# An antibody Fv against a FeoA-like domain

## The starting complex

The starting design is an antibody Fv that sits across the strands and loops of a FeoA-like domain-containing ferrous iron transporter protein from Candidatus Izimaplasma. All structures and binding effects here are computed, and would need confirming by experiment.

Target sequence: MNITDLNKFDKAVIVAFNGIGKEFRSRLMDMGIYENAHVVLLNKLSFGSLYLIEVDDIEICMRKADAIKIEVQK

Starting Fv: VH: QVQLVESGGGVVQPGRSLRLSCAASGFTFSNYEMHWVRQAPGKGLEWVALISDDGGRQYYSDSVKGRFTISRDNSKNTLYLQLKSLRPDDTAVYYCVGQDSDRPGIGLEHWGQGTLVTVSS VL: DIQMTQSPSSLSASIGDRVTITCRASRHIIAAVNWYQHKPGRAPKLLIYEASTLEAGVPSRFSGSGSGTDFTFTISSLQPEDFATYYCQQGLRAPYAFGGGTKVDIK

A model of the two together, with the target as the first chain:
């Protein structure tokens, strides 16, 4: 499952990144988005096009297209 | 017809407890995040707590955290608020509020008429 | 936590006037602001969500705009039934917060 499969307020653990280039993955890791990080889905906005998540106390807003690439396990 | 009907308010002494209930009808209760919002006399609206549609997650304002407990029973279409260690500044009208979990970005769309809690010696 | 600063705290206006109320978030909240009408003795009513989207059944004289931290709510032509207190509310994340309210009195 990926971030877009979560319900609002679900907690999950990041297990993989699918279809992400090296530079984008490095930026995600610098922001605290990495394998085994804990994520909470805080909100879905703009008619489901934006996902607000919290990863180890860091708040991140991303488009649905990017959220799909982040595989999680509840 | 959507209805939210609060009950359990009344006059209580400081330090006592109350349990508020909210009966829901006219919509699929289990699809809704539920909230409590209060308004003290002469004051604005204050958000108090929420509970997720499945009851698995709860969030509280700092003013009530550790003293109030939000809960729900989806089989009875009922929302609850347990108020413990009540203080005079908890005196307010308490509103039961519904928010559709399936509508991203929707606000607080369904409101009850409220129940008055008065904390006074 | 996110604070919402609403202004003015009260205003008086005549029927037909354009009324403007502002709300400022203490941090960037994208467009996650909602607006409510509250009349004495009644439940609050959602008017606008996500800054600019009208709730079903809300008259088109109500509108909202803004993003980031600065938001505006407008009544284009004030009607007698619009006497109420209006609240903004951040809906980005818990704990949620309301603005202090704006009481609109009809002259």
């Amino acid at each position: 499952m990926n971030i877009t499969d979560l319900n609002k307020f679900d907690k999950a653990v990041i297990v993989a990144f699918n279809g992400i280039g090296k530079e984008f993955r490095s930026r995600l890791m610098d922001m605290g988005i990495y394998e085994n990080a804990h994520v909470v889905l805080l909100n879905k906005l703009s008619f489901g096009s934006l996902y607000l998540i919290e990863v180890d106390d860091i708040e991140i807003c991303m488009r649905k297209a990017d959220a799909i690439k982040i595989e999680v396990q509840k | 017809q959507v209805q939210l009907v609060e009950s359990g308010g009344g006059v209580v002494q400081p330090g006592r407890s109350l349990r508020l209930s909210c009966a829901a009808s006219g919509f699929t209760f289990s699809n809704y995040e539920m909230h409590w919002v209060r308004q003290a006399p002469g004051k604005g609206l204050e958000w108090v707590a929420l509970i997720s549609d499945d009851g698995g997650r709860q969030y509280y304002s700092d003013s009530v955290k550790g003293r109030f407990t939000i809960s729900r029973d989806n089989s009875k279409n009922t929302l609850y608020l347990q108020l413990k260690s009540l203080r005079p500044d908890d005196t307010a009208v308490y509103y039961c509020v519904g928010q559709d979990s399936d509508r991203p970005g929707i606000g607080l769309e369904h409101w009850g008429q409220g129940t008055l809690v008065t904390v006074s010696s | 936590d996110i604070q919402m600063t609403q202004s003015p705290s009260s205003l008086s206006a005549s029927i037909g006037d354009r009324v403007t109320i502002t709300c400022r978030a203490s941090r960037h909240i994208i467009a996650a602001v909602n607006w409510y009408q509250h009349k004495p003795g009644r439940a609050p009513k959602l008017l606008i969500y996500e800054a600019s989207t009208l709730e079903a059944g809300v008259p088109s004289r109500f509108s909202g705009s803004g993003s980031g931290t600065d938001f505006t709510f407008t009544i284009s032509s004030l009607q007698p039934e619009d006497f109420a207190t209006y609240y903004c509310q951040q809906g980005l994340r818990a704990p949620y917060a309301f603005g202090g309210g704006t009481k609109v009195d009809i002259k």

Numbering runs sequentially along each chain, rather than by an antibody scheme. Residues labelled heavy or light belong to the Fv, and the rest to the target.

Heavy Glu33, Leu50, Arg57 and Tyr59 gather around target Phe9. Next door, target Lys8 forms a salt bridge with heavy Glu33 and a hydrogen bond with light Tyr96. Heavy Pro104 and Gly105 lie along the target stretch from Lys44 to Gly48, which light Glu50 also reaches.

The backbones of light Gly91 and Leu92 hydrogen-bond to target Asn43, and the leucine side chain rests on target Leu52. Light Arg93 pairs with target Glu54 and Glu59, and light Arg27 also pairs with Glu59. This design is the first baseline, and each variant is compared with the best design up to that point.

## The Phe9 patch and light CDR3

Heavy R57Y + heavy P104L + light L92N is predicted to bind worse. In heavy CDR2, Tyr57 lies against target Phe9 and Val40 but gives up the arginine's hydrogen bond to the Phe9 backbone and its contact with Lys11. In heavy CDR3, Leu104 no longer reaches target Gly48, and Gly105 loses its backbone hydrogen bond to Lys44. Light Asn92 keeps the bond to target Asn43 but shifts from Leu52 to Leu45. A polar amide may suit those leucines poorly, though any of the three mutations could be responsible.

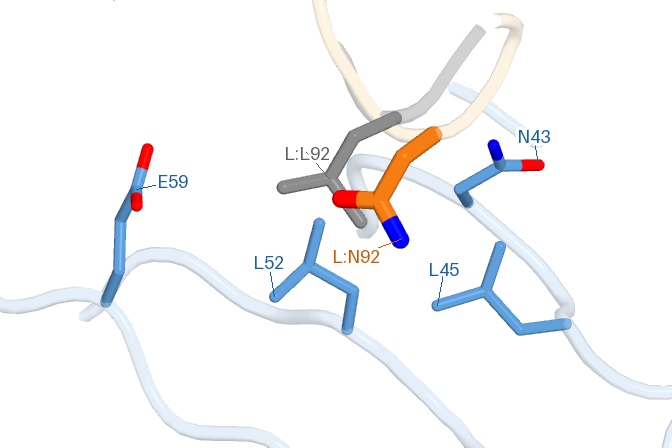
Light L92N beside target Asn43, Leu45, Leu52 and Glu59, with the old side chain gray, the new one orange and target residues blue. Throughout, dashed lines are the polar contacts of just the one model drawn; the text goes by what most predictions agree on, which may be fewer bonds.

For heavy Y59I + light R93Y, the predicted loss is large. The model cannot place this Fv reliably, so there are no new contacts to read. The mutations remove an aromatic ring from target Phe9 and a positive charge from between Glu54 and Glu59. Tyrosine cannot form arginine's salt bridges, which plausibly contributes.

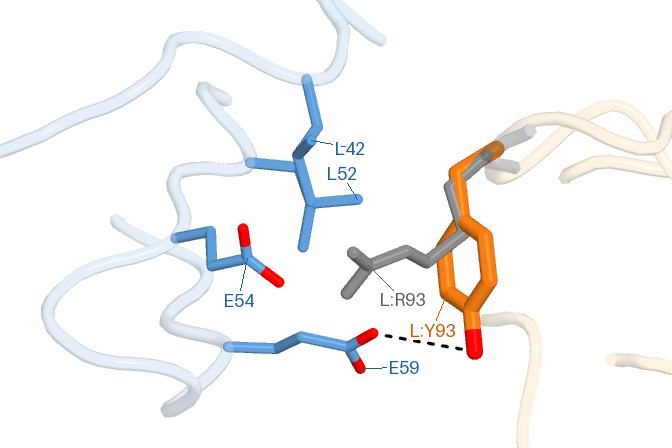
Light R93Y with target Leu42, Leu52, Glu54 and Glu59.

Light L92N + R93Y is predicted to bind far worse. Again the binding geometry is uncertain. Heavy Tyr59 is intact here, so altering light CDR3 is enough to cause a large loss. The shared R93Y is a natural suspect, although the leucine that covered target Leu52 is gone too.

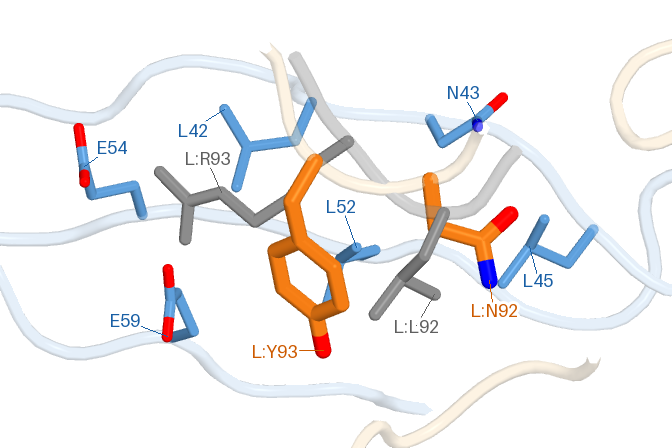
Light R93Y and L92N with target Leu42, Asn43, Leu45, Leu52, Glu54 and Glu59.

## Around target Lys8 and Phe9

Heavy E33M + heavy Q99E + light Y96V is predicted to be very damaging. Heavy Met33, in CDR1, still lies against target Lys8 and Phe9 but cannot form a salt bridge. Heavy Glu99 supplies one to Lys8, which the glutamine only grazed. Light Val96 has no hydroxyl and loses the hydrogen bond to that lysine, while light Arg93 lets go of target Glu54. A replacement acid is evidently not enough in this combination, perhaps because Lys8 needs its partners in particular places.

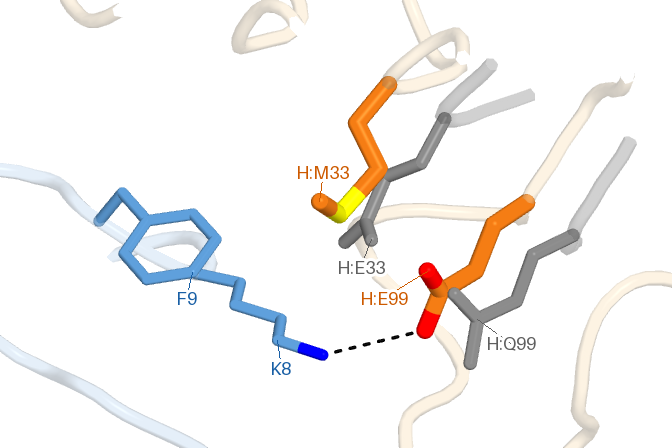
Heavy E33M and Q99E with target Lys8 and Phe9.

Heavy E33W + light R27Y gives a large predicted loss. No dependable complex emerges. Both original residues made salt bridges, heavy Glu33 to target Lys8 and light Arg27, in CDR1, to target Glu59. Neutral rings replace neither charge, and tryptophan may also crowd the lysine.

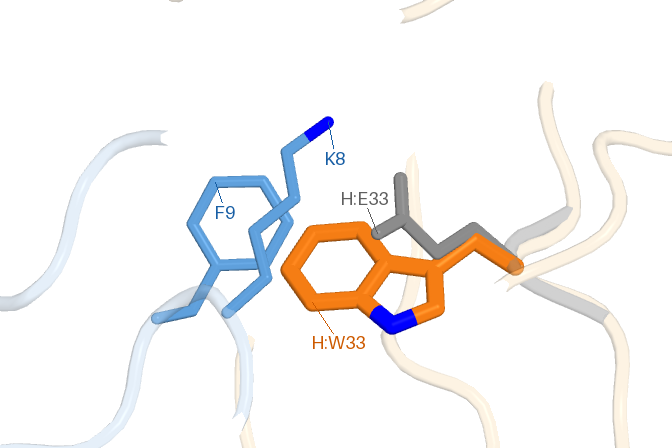
Heavy E33W with target Lys8 and Phe9, the variant laid onto the earlier design's pose.

With heavy R57W + heavy Q99W + light R93G, predicted binding is much worse. The Fv's position is again unresolved. Bulky indoles replace residues beside target Phe9 and Lys8, while glycine removes the side chain that bridged target Glu54 and Glu59. Crowding and lost charge pairing are both possible causes.

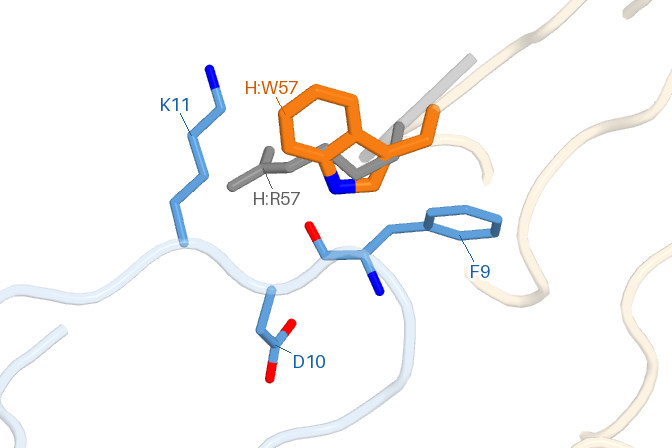
Heavy R57W with target Phe9, Asp10 and Lys11.

## The leucine patch beside target Asn43

Heavy Y59I + light L92I is predicted to bind worse. Heavy Ile59 still touches target Phe9. Light Ile92 keeps its backbone bond to target Asn43 but trades Leu52 for Leu45, and two salt bridges disappear: light Arg27 to target Glu59, and light Arg93 to target Glu54. Isoleucine branches close to the backbone and may seat the loop differently, but its effect cannot be separated from the loss of the heavy tyrosine.

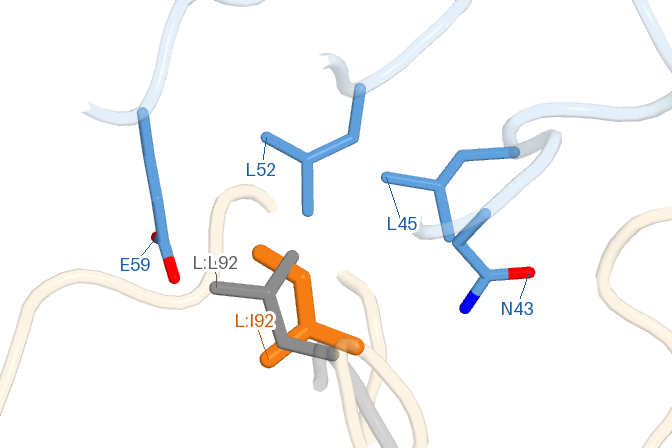
Light L92I with target Asn43, Leu45, Leu52 and Glu59.

Light L92F alone gives a predicted gain. The backbone bond to target Asn43 remains, and the ring spans Leu45, Leu52 and Glu59, where leucine covered only Leu52. A broad hydrophobic face seems to suit this patch, since it covers both target leucines at once. The surroundings adjust too: light Tyr49 and Glu50 meet target Phe47, light Ile30 moves from target Cys61 to Leu50, and heavy Gly105 loses its bond to target Lys44. This variant becomes the baseline.

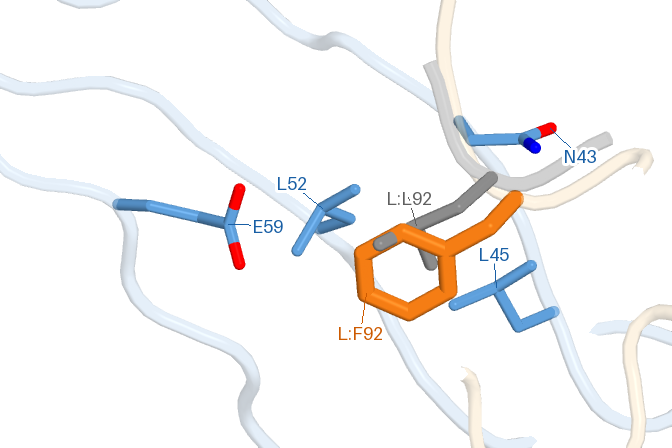
Light L92F with target Asn43, Leu45, Leu52 and Glu59.

## The two CDR3 loops

Heavy S101Q + D102T is predicted to be advantageous. Neither original residue has a lasting contact with the target. Afterwards heavy Gln101 just brushes target Lys8, and heavy Thr102 still makes no stable contact, so the contacts do little to explain the gain. Both mutations join light Phe92 in the baseline.

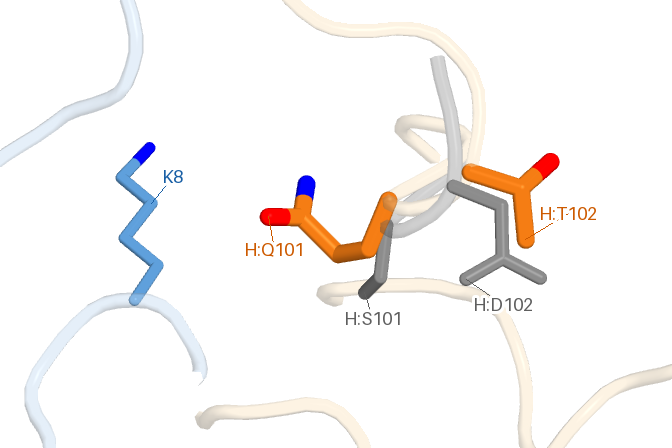
Heavy S101Q and D102T with target Lys8.

Light R27N + R93S + Y96E is predicted to bind far worse. None of the new side chains holds on to the target. The salt bridges to target Glu54 and Glu59 vanish, as does the tyrosine's hydrogen bond to Lys8. Light Glu96 might seem a good partner for that lysine, but no pair forms, possibly because glutamate lacks the reach or orientation of tyrosine.

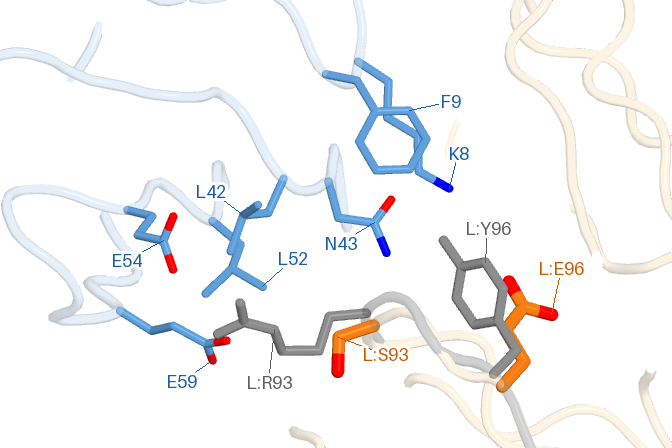
Light R93S and Y96E with target Lys8, Phe9, Leu42, Asn43, Leu52, Glu54 and Glu59.

## Heavy CDR2 and the neighbouring loops

Heavy R57Y by itself is predicted to be tolerated, with essentially no change. The tyrosine stays against target Phe9 but loses the hydrogen bond to its backbone and the contact with Lys11. A close approach between two acids, heavy Asp54 and target Asp10, also disappears and may offset those losses. The arginine looks dispensable here, but the baseline keeps it.

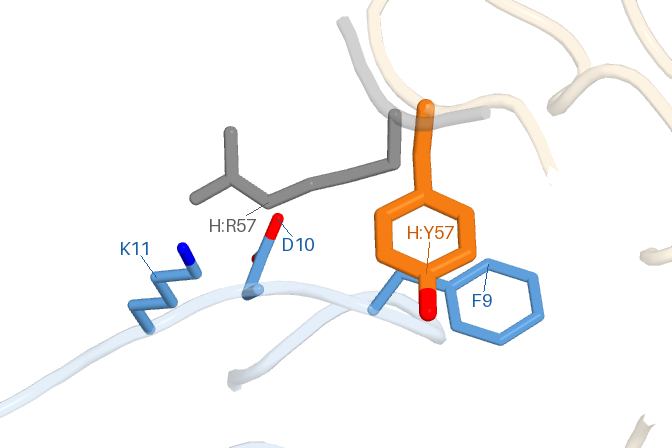
Heavy R57Y with target Phe9, Asp10 and Lys11.

A large predicted loss follows light T53S + F92L + Y96F. In light CDR2, Ser53 sits closer against target Phe47 than threonine did, though light Glu50 loses that contact. Light Leu92 retreats to target Leu52 alone, undoing the earlier substitution. Light Phe96 only skims target Lys8, Phe9 and Asn43 and cannot hydrogen-bond to the lysine. The reversion probably explains part of the loss, and the missing hydroxyl may add to it.

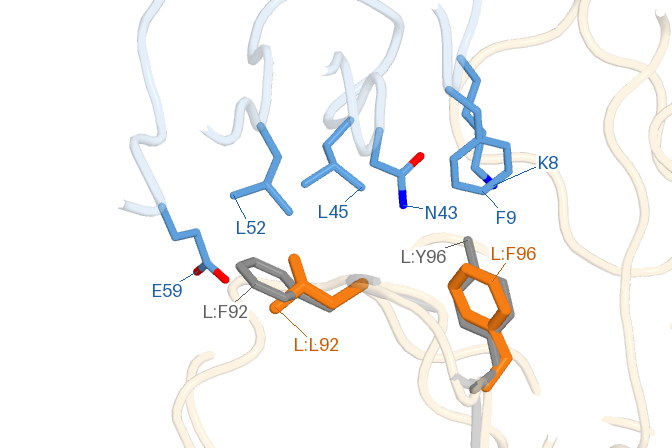
Light F92L and Y96F with target Lys8, Phe9, Asn43, Leu45, Leu52 and Glu59.

Heavy R57S + light R93Y is predicted to bind worse. Heavy Ser57 retains only the contact with target Phe9. Light Tyr93 settles on target Leu52, leaving Glu54 and Glu59 without its predecessor's charge. Since heavy position 57 has just tolerated losing the same contacts, the broken salt bridges are the likelier cause, although serine is never tested alone.

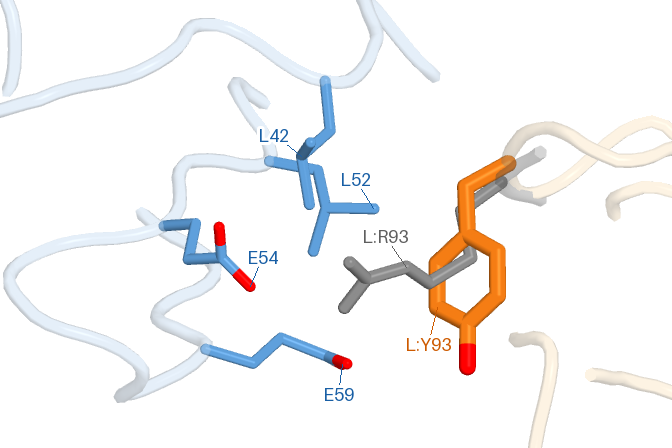
Light R93Y with target Leu42, Leu52, Glu54 and Glu59.

Heavy L50V + heavy Y59W + light Y96Q is predicted to be damaging. Both new heavy residues still meet target Phe9, and heavy Ser52 joins them. Light Gln96, though polar, fails to engage target Lys8, and light Glu50 loses its hydrogen bond to the target Ser46 backbone. These lost bonds offer an explanation, but a poorer fit around Phe9 is also possible.

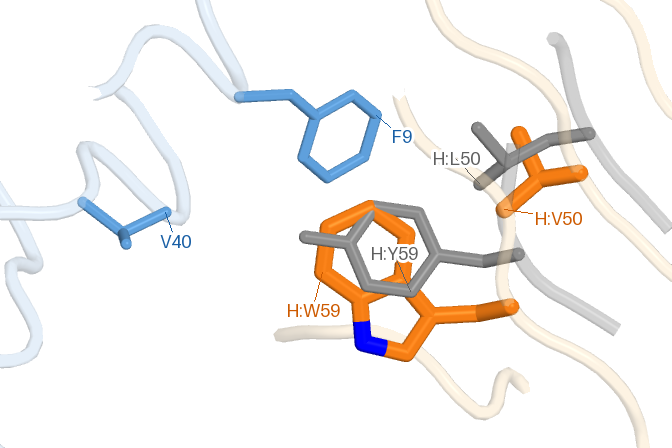
Heavy Y59W and L50V with target Phe9 and Val40.

Heavy D53I + R57Q + G105Y is predicted to bind better. Heavy Ile53 reaches target Asn7, where the aspartate had no settled contact. Heavy Gln57 stays on target Phe9 without the arginine's other contacts, and heavy Asp54 is no longer close to target Asp10. In CDR3, heavy Gly105 hardly met target Lys44, whereas Tyr105 covers Phe47 and Gly48, taking over from heavy Pro104. Heavy Gln101 also settles against target Lys8. Wider coverage and less acid near Asp10 could both help, but no mutation can be credited alone. All three are carried forward.

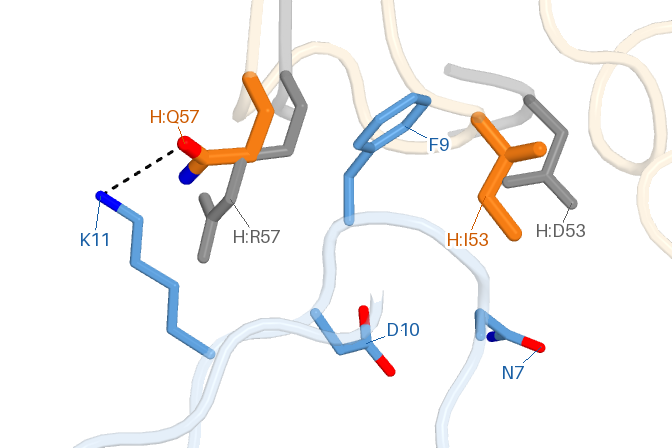
Heavy R57Q and D53I with target Asn7, Phe9, Asp10 and Lys11.

## The assembled interface

That last variant is the best overall. It carries heavy D53I + R57Q + S101Q + D102T + G105Y with light L92F, has a confidently modelled interface, and is predicted to bind far better than the starting design.

Final Fv: VH: QVQLVESGGGVVQPGRSLRLSCAASGFTFSNYEMHWVRQAPGKGLEWVALISIDGGQQYYSDSVKGRFTISRDNSKNTLYLQLKSLRPDDTAVYYCVGQDQTRPYIGLEHWGQGTLVTVSS VL: DIQMTQSPSSLSASIGDRVTITCRASRHIIAAVNWYQHKPGRAPKLLIYEASTLEAGVPSRFSGSGSGTDFTFTISSLQPEDFATYYCQQGFRAPYAFGGGTKVDIK

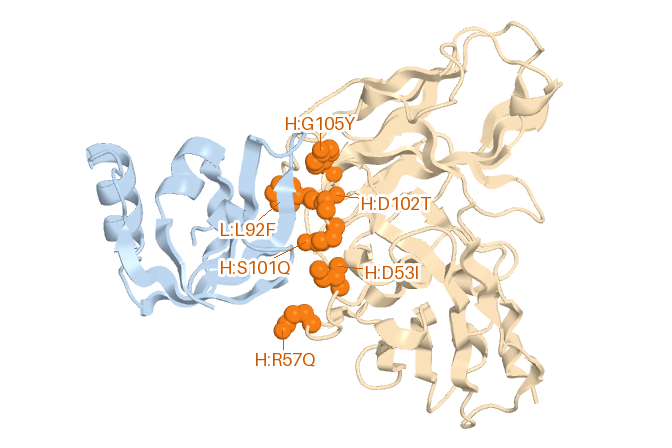
The final complex, with the target pale blue, the Fv pale orange and side chains that differ from the start as orange spheres.

## What this target wants

The predictions favor keeping the charged and polar anchors. Target Lys8 is served by an acid at heavy 33 and a tyrosine hydroxyl at light 96, while target Glu54 and Glu59 are served by light Arg93, with light Arg27 sharing Glu59. Every variant replacing one of these is predicted to bind worse, though each also carries other mutations. Neutral rings in place of the charges, and other residues in place of light Tyr96, are best avoided.

Around those anchors, the predictions favor broad hydrophobic coverage. The clearest case is phenylalanine at light 92, spanning target Leu45 and Leu52 while the backbone holds Asn43. Variants with asparagine, isoleucine or leucine there fare less well. Target Phe9 remains covered by heavy Leu50 and Tyr59, and heavy 57 accepts a neutral side chain.

At the edges, with support only from combined mutations, the predictions favor an aromatic at heavy 105 against target Phe47 and Gly48, glutamine at heavy 101 beside target Lys8, and isoleucine at heavy 53 against target Asn7, with acids kept away from target Asp10.